Researcher: The target is the toxin component of a bacterial toxin-antitoxin system, possibly a single domain of it: MEIHWSDEKNDLLKQKFGFGFERIVIALSEGMLLDDRRHVNIERYAHQRQLVVEIEGYAFIVPYVETERGVFLKTFFPSRKAVRSREQEQTWQ

The starting binder is a nanobody, numbered sequentially along its chain rather than by an antibody scheme: QVQLVESGGGLVQPGRSLRLSCAASGYTVSSSSMAWYRQAPGKQRELVASILSPGLKIYADSVKGRFTISRDNGKNTVYLQMNSLKPEDTAVYYCNVITRGYWGQGTQVTVSS

Computed backbone of the complex, before any changes:
């Protein structure tokens, strides 16, 4: 199972943000995954999930789908919500 | 309600293997994102490996090629196979449900001559 994406989309994201999907993969390896959840509109996007990943103190939403090869990352964009510290999120427990 | 119980730690010589288990109750591992973290004395907790909902496996660079995360849905259990252990792997290992902060009590792994 592998992570993959459109190279064309990745180039556009690099132009827009200064980094592409490779930086998402690095963040995952650094333990910066904050959430892995179903899309908020389950009826329209039932097959789509979202990763929430922290990069340099900012949260990014990363829509993805499962494929036969593994996980296809569709895009990413900044979340409007600020990243919370783990201590402020003690209600997880 | 949710309980995570780690087991399988111990004292081993460098180069040996251990298999850690994380048995879950009150939570279904088959459709979830689970992780192993470790914390050595005086250091911050760090990711070791995670397994995402679709089964994608992510590893910290320091353990790639040596450690393997897996899950057994029939036993509702997540595993960490640790091969070629090094003294630097000495730590308390914790199982975690990513996003909701459910943690086990941890299992000690000590790698020493």
């Amino acid at each position: 199972m592998e992570i993959h994406w459109s190279d064309e989309k990745n180039d556009l994201l690099k132009q827009k943000f200064g980094f592409g999907f490779e930086r998402i993969v690095i963040a995952l390896s650094e333990g910066m995954l904050l959430d892995d959840r179903r899309h908020v509109n389950i009826e329209r996007y039932a097959h789509q999930r979202q990763l929430v990943v922290e990069i340099e103190g900012y949260a990014f939403i990363v829509p993805y789908v499962e494929t036969e090869r593994g996980v296809f990352l569709k895009t990413f964009f900044p979340s409007r919500k600020a990243v919370r510290s783990r201590e402020q999120e003690q209600t997880w427990q | 309600q949710v309980q995570l119980v780690e087991s399988g730690g111990g004292l081993v010589q460098p180069g040996r293997s251990l298999r850690l288990s994380c048995a879950a109750s009150g939570y279904t591992v088959s459709s979830s994102s689970m992780a192993w973290y470790r914390q050595a004395p005086g250091k911050q907790r760090e990711l070791v490996a995670s397994i995402l909902s679709p089964g994608l496996k992510i590893y910290a660079d320091s353990v790639k090629g040596r450690f393997t995360i897996s899950r057994d849905n029939g036993k509702n259990t997540v595993y960490l196979q640790m091969n070629s252990l090094k003294p630097e792997d000495t730590a308390v290992y914790y199982c975690n449900v990513i996003t909701r902060g459910y943690w086990g009590q941890g299992t000690q792994v000590t790698v020493s001559s």

Where does it sit?

Modeller: Its CDR1 and CDR3 meet the target's Leu33 and the acidic strand residues Asp35 and Asp36. CDR2 also reaches Asp36 and covers the target's first three residues, helical Leu28, and strand residues Tyr64, Glu66 and Val71. Framework Leu47 rests on the target's Gly31. Every structure and binding effect here is a computed prediction, not a measurement.

Researcher: Thr99 in CDR3 lies against the target's Asp35. Does Thr99Val make a better or a worse binder?

Modeller: A worse one, by prediction. Val99 only grazes the target's Asp35 and Asp36. Valine has threonine's shape with a methyl in place of the hydroxyl, so it probably makes a poorer neighbour for a carboxylate. Thr99 stays.

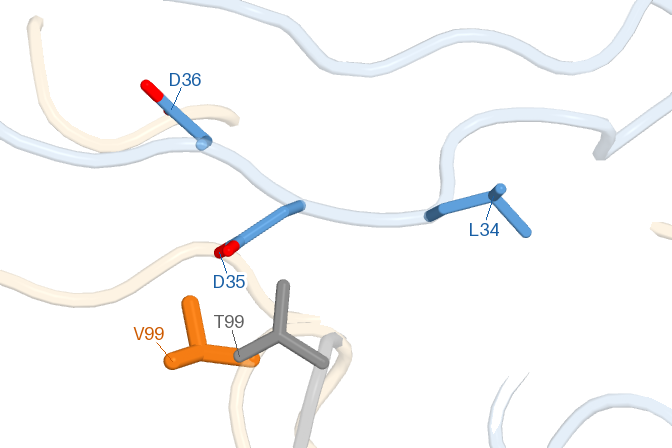
Thr99Val beside the target's Leu34, Asp35 and Asp36, with the old side chain in gray, the new one in orange and target residues in blue. Only one of the repeated predictions is pictured each time, with dashes for its possible hydrogen bonds; the text goes by what most predictions agree on, which may be fewer bonds.

Researcher: Leu56 in CDR2 nestles against the target's Met1, Glu2, Ile3 and Val71. If the binder carries Leu56Phe, does binding get stronger?

Modeller: No, it is predicted to weaken sharply. The mutant has no reliable bound position, so its contacts cannot be read. A rigid ring may be too bulky for this mostly hydrophobic patch.

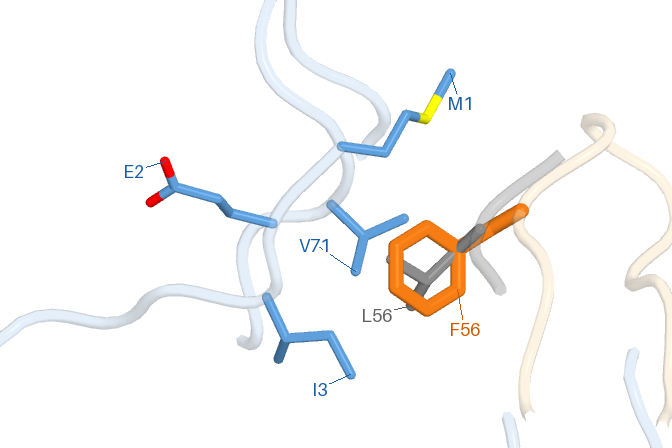
Leu56Phe with the target's Met1, Glu2, Ile3 and Val71.

Researcher: Back to Thr99, next to the target's Asp35. Should Thr99Ser go into affinity maturation?

Modeller: Yes, it seems to boost predicted binding, and it becomes the running best. Ser99 keeps the contact with Asp35 and adds a hydrogen bond to it. Together with the valine result, this suggests that the hydroxyl is the useful part, and that losing the methyl frees it to face the carboxylate.

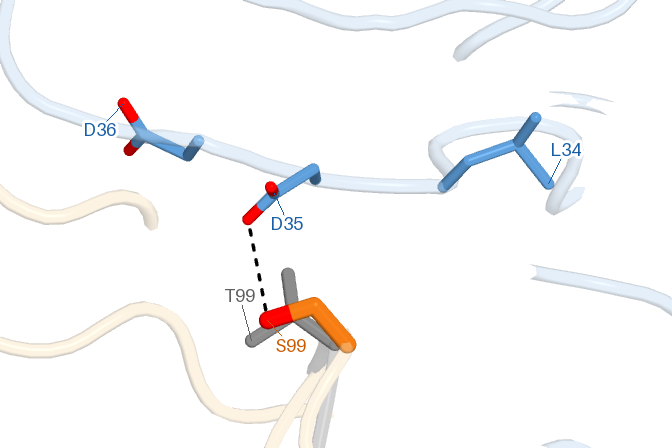
Thr99Ser with the target's Leu34, Asp35 and Asp36.

Researcher: With Ser99 in place, Leu56 still touches the target's Met1, Glu2, Ile3 and Val71. What does Leu56Phe do now?

Modeller: Decline, and a large one in the prediction. Phe56 reaches the same four residues. The binder's Leu52 and Ser53 pick up the target's Leu51 and Arg49, respectively, while its Leu47 leaves the target's Glu30. Those changes hardly explain the drop, but two setbacks suggest that the patch fits leucine better than a ring.

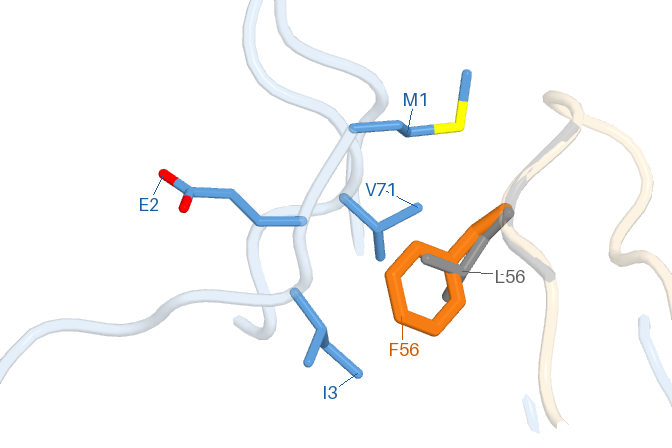
Leu56Phe near the target's Met1, Glu2, Ile3 and Val71.

Researcher: Pro54 in CDR2 rests on the target's Tyr64, Glu66 and Val71. Could you assess whether Pro54Phe gives a better or a worse binder?

Modeller: A much worse one, as modelled, with no dependable placement on the target. Proline is compact, and there may be no room for a large aromatic group against these strands.

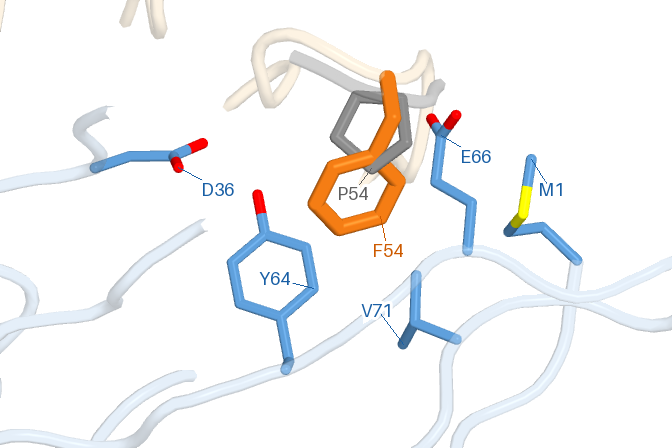
Pro54Phe with the target's Met1, Asp36, Tyr64, Glu66 and Val71.

Researcher: If that same proline, on the target's Tyr64, Glu66 and Val71, undergoes Pro54Ala, does binding strengthen?

Modeller: No, predicted binding stays about the same, so Pro54 remains. Ala54 touches only Glu66, while the binder's Ser53 gains hydrogen bonds to the target's Asp36 and Arg49. These may offset the lost packing, and proline's ring appears dispensable.

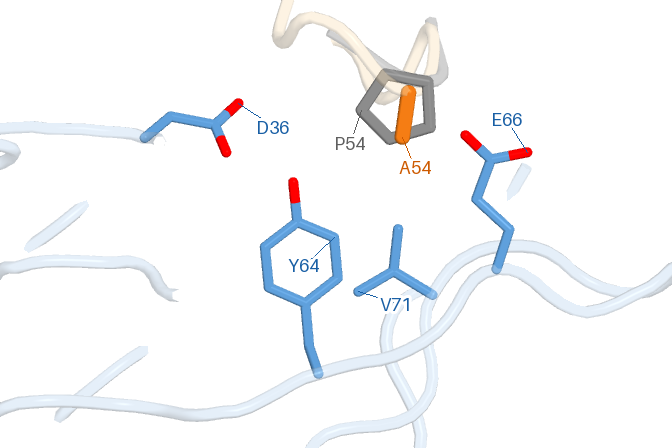
Pro54Ala with the target's Asp36, Tyr64, Glu66 and Val71.

Researcher: Pro54 has those three partners, and Ile58, also in CDR2, leans on the target's Leu28. Should Pro54Ile+Ile58Met be carried forward?

Modeller: No, the pair seems to undermine predicted binding badly. Ile54 keeps Tyr64 and Glu66 but loses Val71, and Met58 reaches the target's Ile3 as well as Leu28. The binder's Ser53 gains a hydrogen bond to the target's Arg49, and its Leu47 leaves the target's Ser29. Crowding at position 54 would fit the phenylalanine result, but either mutation could be responsible.

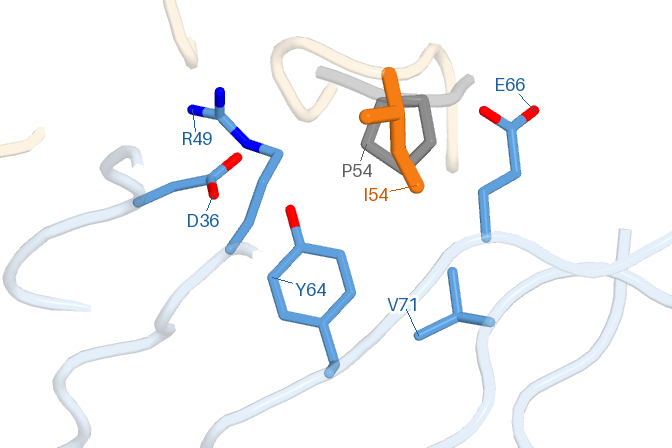
Pro54Ile with the target's Asp36, Arg49, Tyr64, Glu66 and Val71.

Researcher: Take Ile58 alone, against the target's Leu28. What is the consequence of Ile58Phe?

Modeller: Decline, predicted to be steep. Phe58 still touches Leu28, and the binder's Leu52 even gains the target's Leu33 and Leu51, so the contacts do not account for it. Perhaps a flat ring sits awkwardly against this helix.

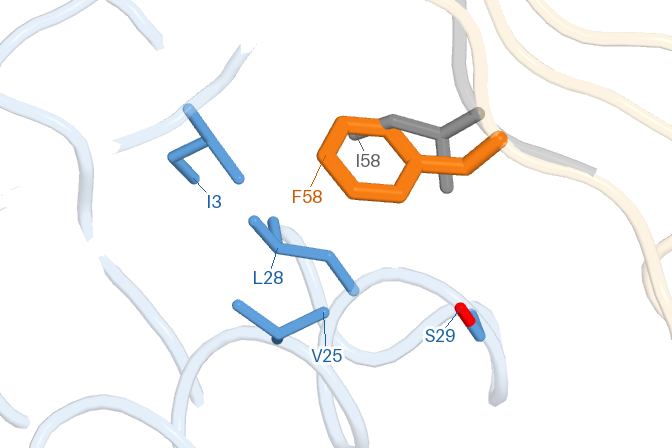
Ile58Phe with the target's Ile3, Val25, Leu28 and Ser29.

Researcher: Neither Ser31 in CDR1 nor Gly101 in CDR3 touches the target consistently. Is the Ser31Asp+Gly101Asn mutant a better or a worse binder?

Modeller: A better one, by prediction, and the new running best. The backbone of Asp31 hydrogen-bonds to the target's Arg49, while Asn101 has no lasting partner. The binder's Ser32 and framework Tyr37 gain hydrogen bonds to the backbone of the target's Asp36 and Gly31, respectively. Its Ser53 now touches Arg49, though its Ser99 loses hold of the target's Asp35. The wider polar network may explain the gain, and a negative charge near arginine could help, but neither mutation can be credited alone.

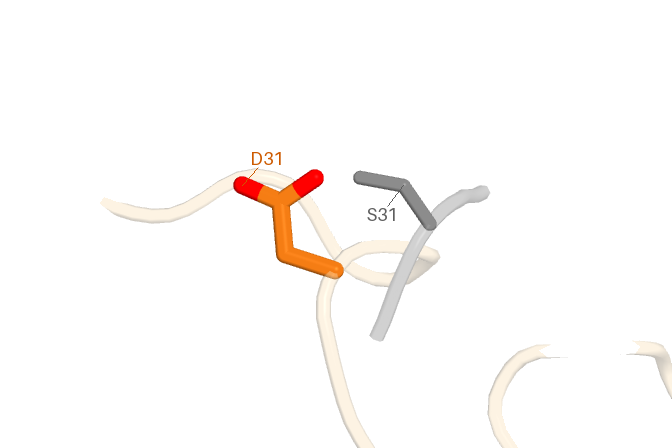
Ser31Asp, with no target residue close enough to be drawn.

Researcher: In this running best, Pro54 contacts the target's Tyr64 and Glu66. Does Pro54Ala strengthen binding here?

Modeller: No, computed binding is again about level, and proline stays. Ala54 keeps only Glu66. The position seems to tolerate a small side chain, even without the Tyr64 contact.

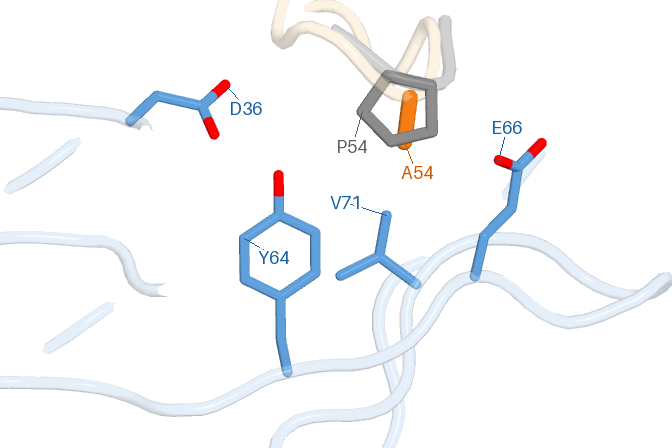
Pro54Ala near the target's Asp36, Tyr64, Glu66 and Val71.

Researcher: Ser53 in CDR2 hydrogen-bonds through its backbone to the target's Asp36 and lies against Arg49. Is Ser53Leu worth keeping?

Modeller: No, it appears to reduce predicted binding. Leu53 retains both interactions and presses on Asp36 too, while the binder's Leu52 and Pro54 gain the target's Leu33 and Val71, respectively. However, the binder's Asp31 and Ser32 lose their hydrogen bonds to Arg49 and Asp36. A bulky nonpolar group among these charges probably disturbs the polar network.

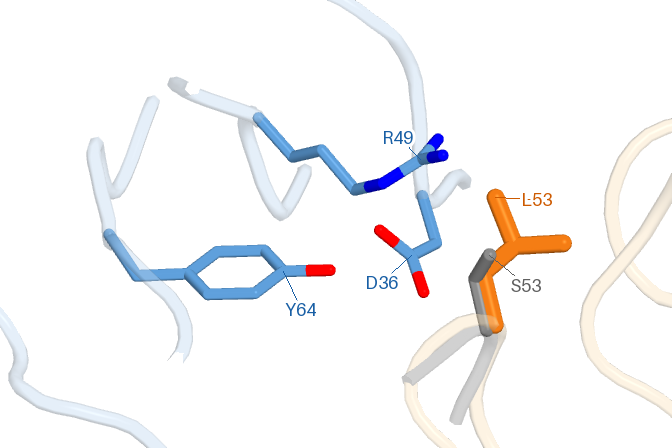
Ser53Leu with the target's Asp36, Arg49 and Tyr64.

Researcher: Ile98 in CDR3 sits on the target's Leu33 and Leu34. How would you sum up Ile98Val?

Modeller: Improvement, according to the prediction, so it joins the running best. Val98 touches the same two leucines, which leaves the gain unexplained by contacts. Being one carbon smaller, it may fit more comfortably while staying hydrophobic.

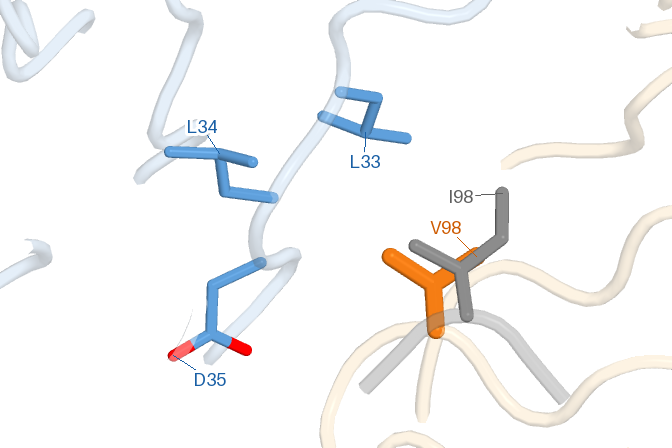
Ile98Val with the target's Leu33, Leu34 and Asp35.

Researcher: The binder's Asp31 has its backbone bond to the target's Arg49, and Leu52 in CDR2 touches the target's Leu51. Does Asp31Tyr+Leu52Tyr make a better or a worse binder?

Modeller: A far worse one, as computed, and no trustworthy bound arrangement emerges. Tyrosine could crowd position 52, or losing the negative charge near Arg49 could matter. This mutant cannot separate the two.

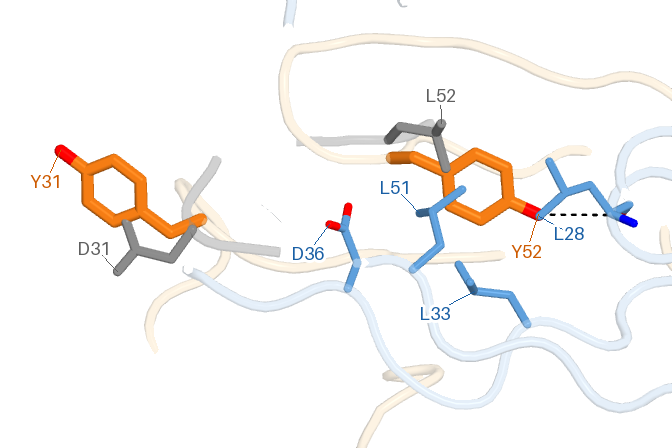
Asp31Tyr+Leu52Tyr with the target's Leu28, Leu33, Asp36 and Leu51.

Researcher: If Leu52, against the target's Leu51, is shortened by Leu52Val, does binding get stronger?

Modeller: No, it is expected to weaken greatly. The binder shifts, and Val52 merely brushes the target's Leu33, Asp36, Leu51, Tyr64 and Glu66. The binder's Ser53 trades its Asp36 hydrogen bond and Arg49 contact for Glu66, and its Leu47 leaves the target's Glu30. Leucine's reach and shape probably help seat CDR2.

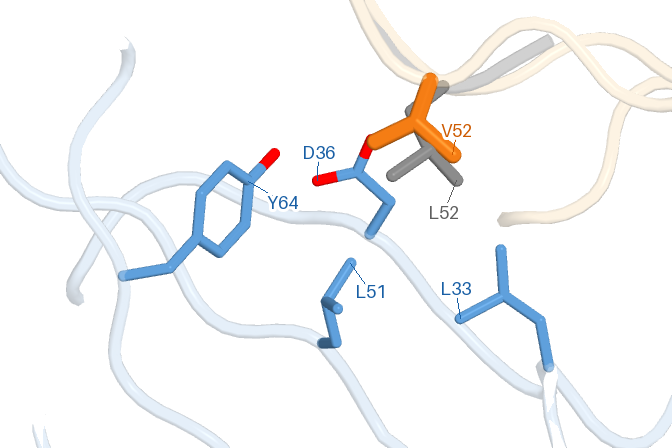
Leu52Val with the target's Leu33, Asp36, Leu51 and Tyr64.

Researcher: Lys57 in CDR2 has no regular partner on the target. Should Lys57Pro go into affinity maturation?

Modeller: Yes, it seems to raise predicted binding, and this mutant becomes the running best. Pro57 has no regular partner either, and the binder's Leu52 loses its contact with the target's Leu51, so contacts offer no explanation. Proline restricts the backbone and might steady the stretch carrying Leu56 and Ile58.

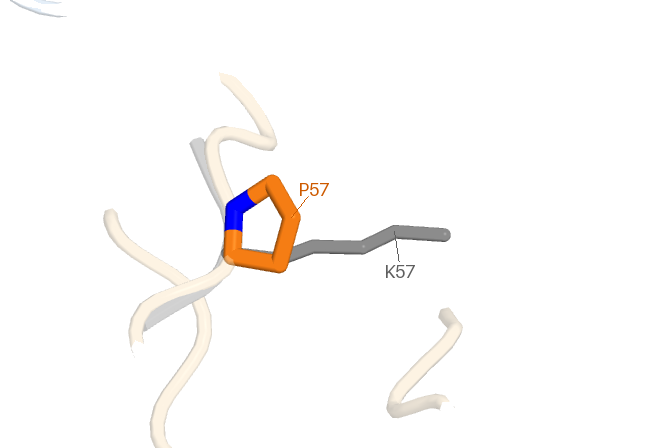
Lys57Pro, with no target residue near enough to be shown.

Researcher: Asn101 in CDR3 now just skims the target's Gln88 and Glu89. What is the effect of Asn101Ser?

Modeller: None, essentially, in the prediction, so Asn101 stays. Ser101 makes no persistent contact, and the binder's Tyr37 loses its hydrogen bond to the target's Gly31 backbone. Neither that bond nor the asparagine side chain seems essential.

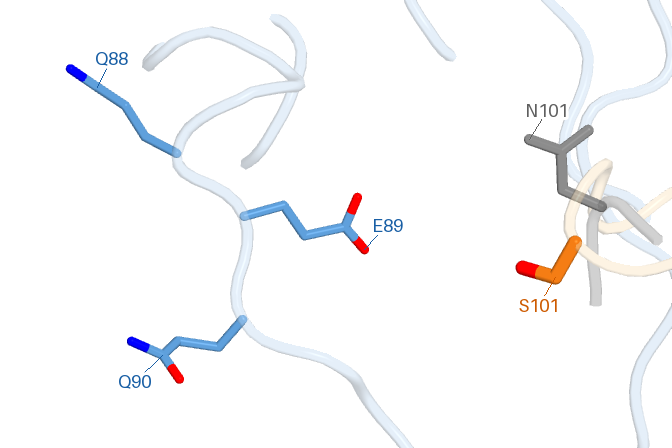
Asn101Ser with the target's Gln88, Glu89 and Gln90.

Researcher: Which design is best overall?

Modeller: The one carrying Ser31Asp+Lys57Pro+Ile98Val+Thr99Ser+Gly101Asn. It is predicted to bind far better than the starting nanobody, with a confidently modelled interface: QVQLVESGGGLVQPGRSLRLSCAASGYTVSDSSMAWYRQAPGKQRELVASILSPGLPIYADSVKGRFTISRDNGKNTVYLQMNSLKPEDTAVYYCNVVSRNYWGQGTQVTVSS

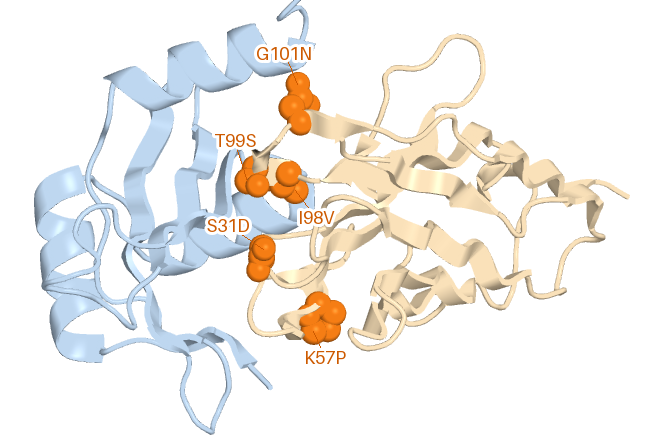
The final complex, with the target in pale blue, the binder in pale orange and the side chains that differ from the start as orange spheres.

Researcher: What does this target want from a binder?

Modeller: The predictions favor a polar centre flanked by modestly sized hydrophobic side chains. The binder's Ser32, Ser33 and Ser53 hydrogen-bond to the target's Asp36, and the backbone of its Asp31 bonds to the target's Arg49. Several of these bonds use backbone atoms, so positioning probably matters as much as side-chain chemistry. Serine is favored at binder position 99, although its Asp35 bond does not persist.

Around that centre, the binder's Leu56 covers the target's N-terminus and Val71, Ile58 meets Leu28, Val98 meets Leu33 and Leu34, and Leu47 lies along Ser29 to Gly31. The predictions also favor leucine at binder position 52, proline or alanine at 54, and proline at 57. They argue against phenylalanine at 54, 56 or 58, valine at 52, and nonpolar replacements at 53 or 99, beside the target's charged residues.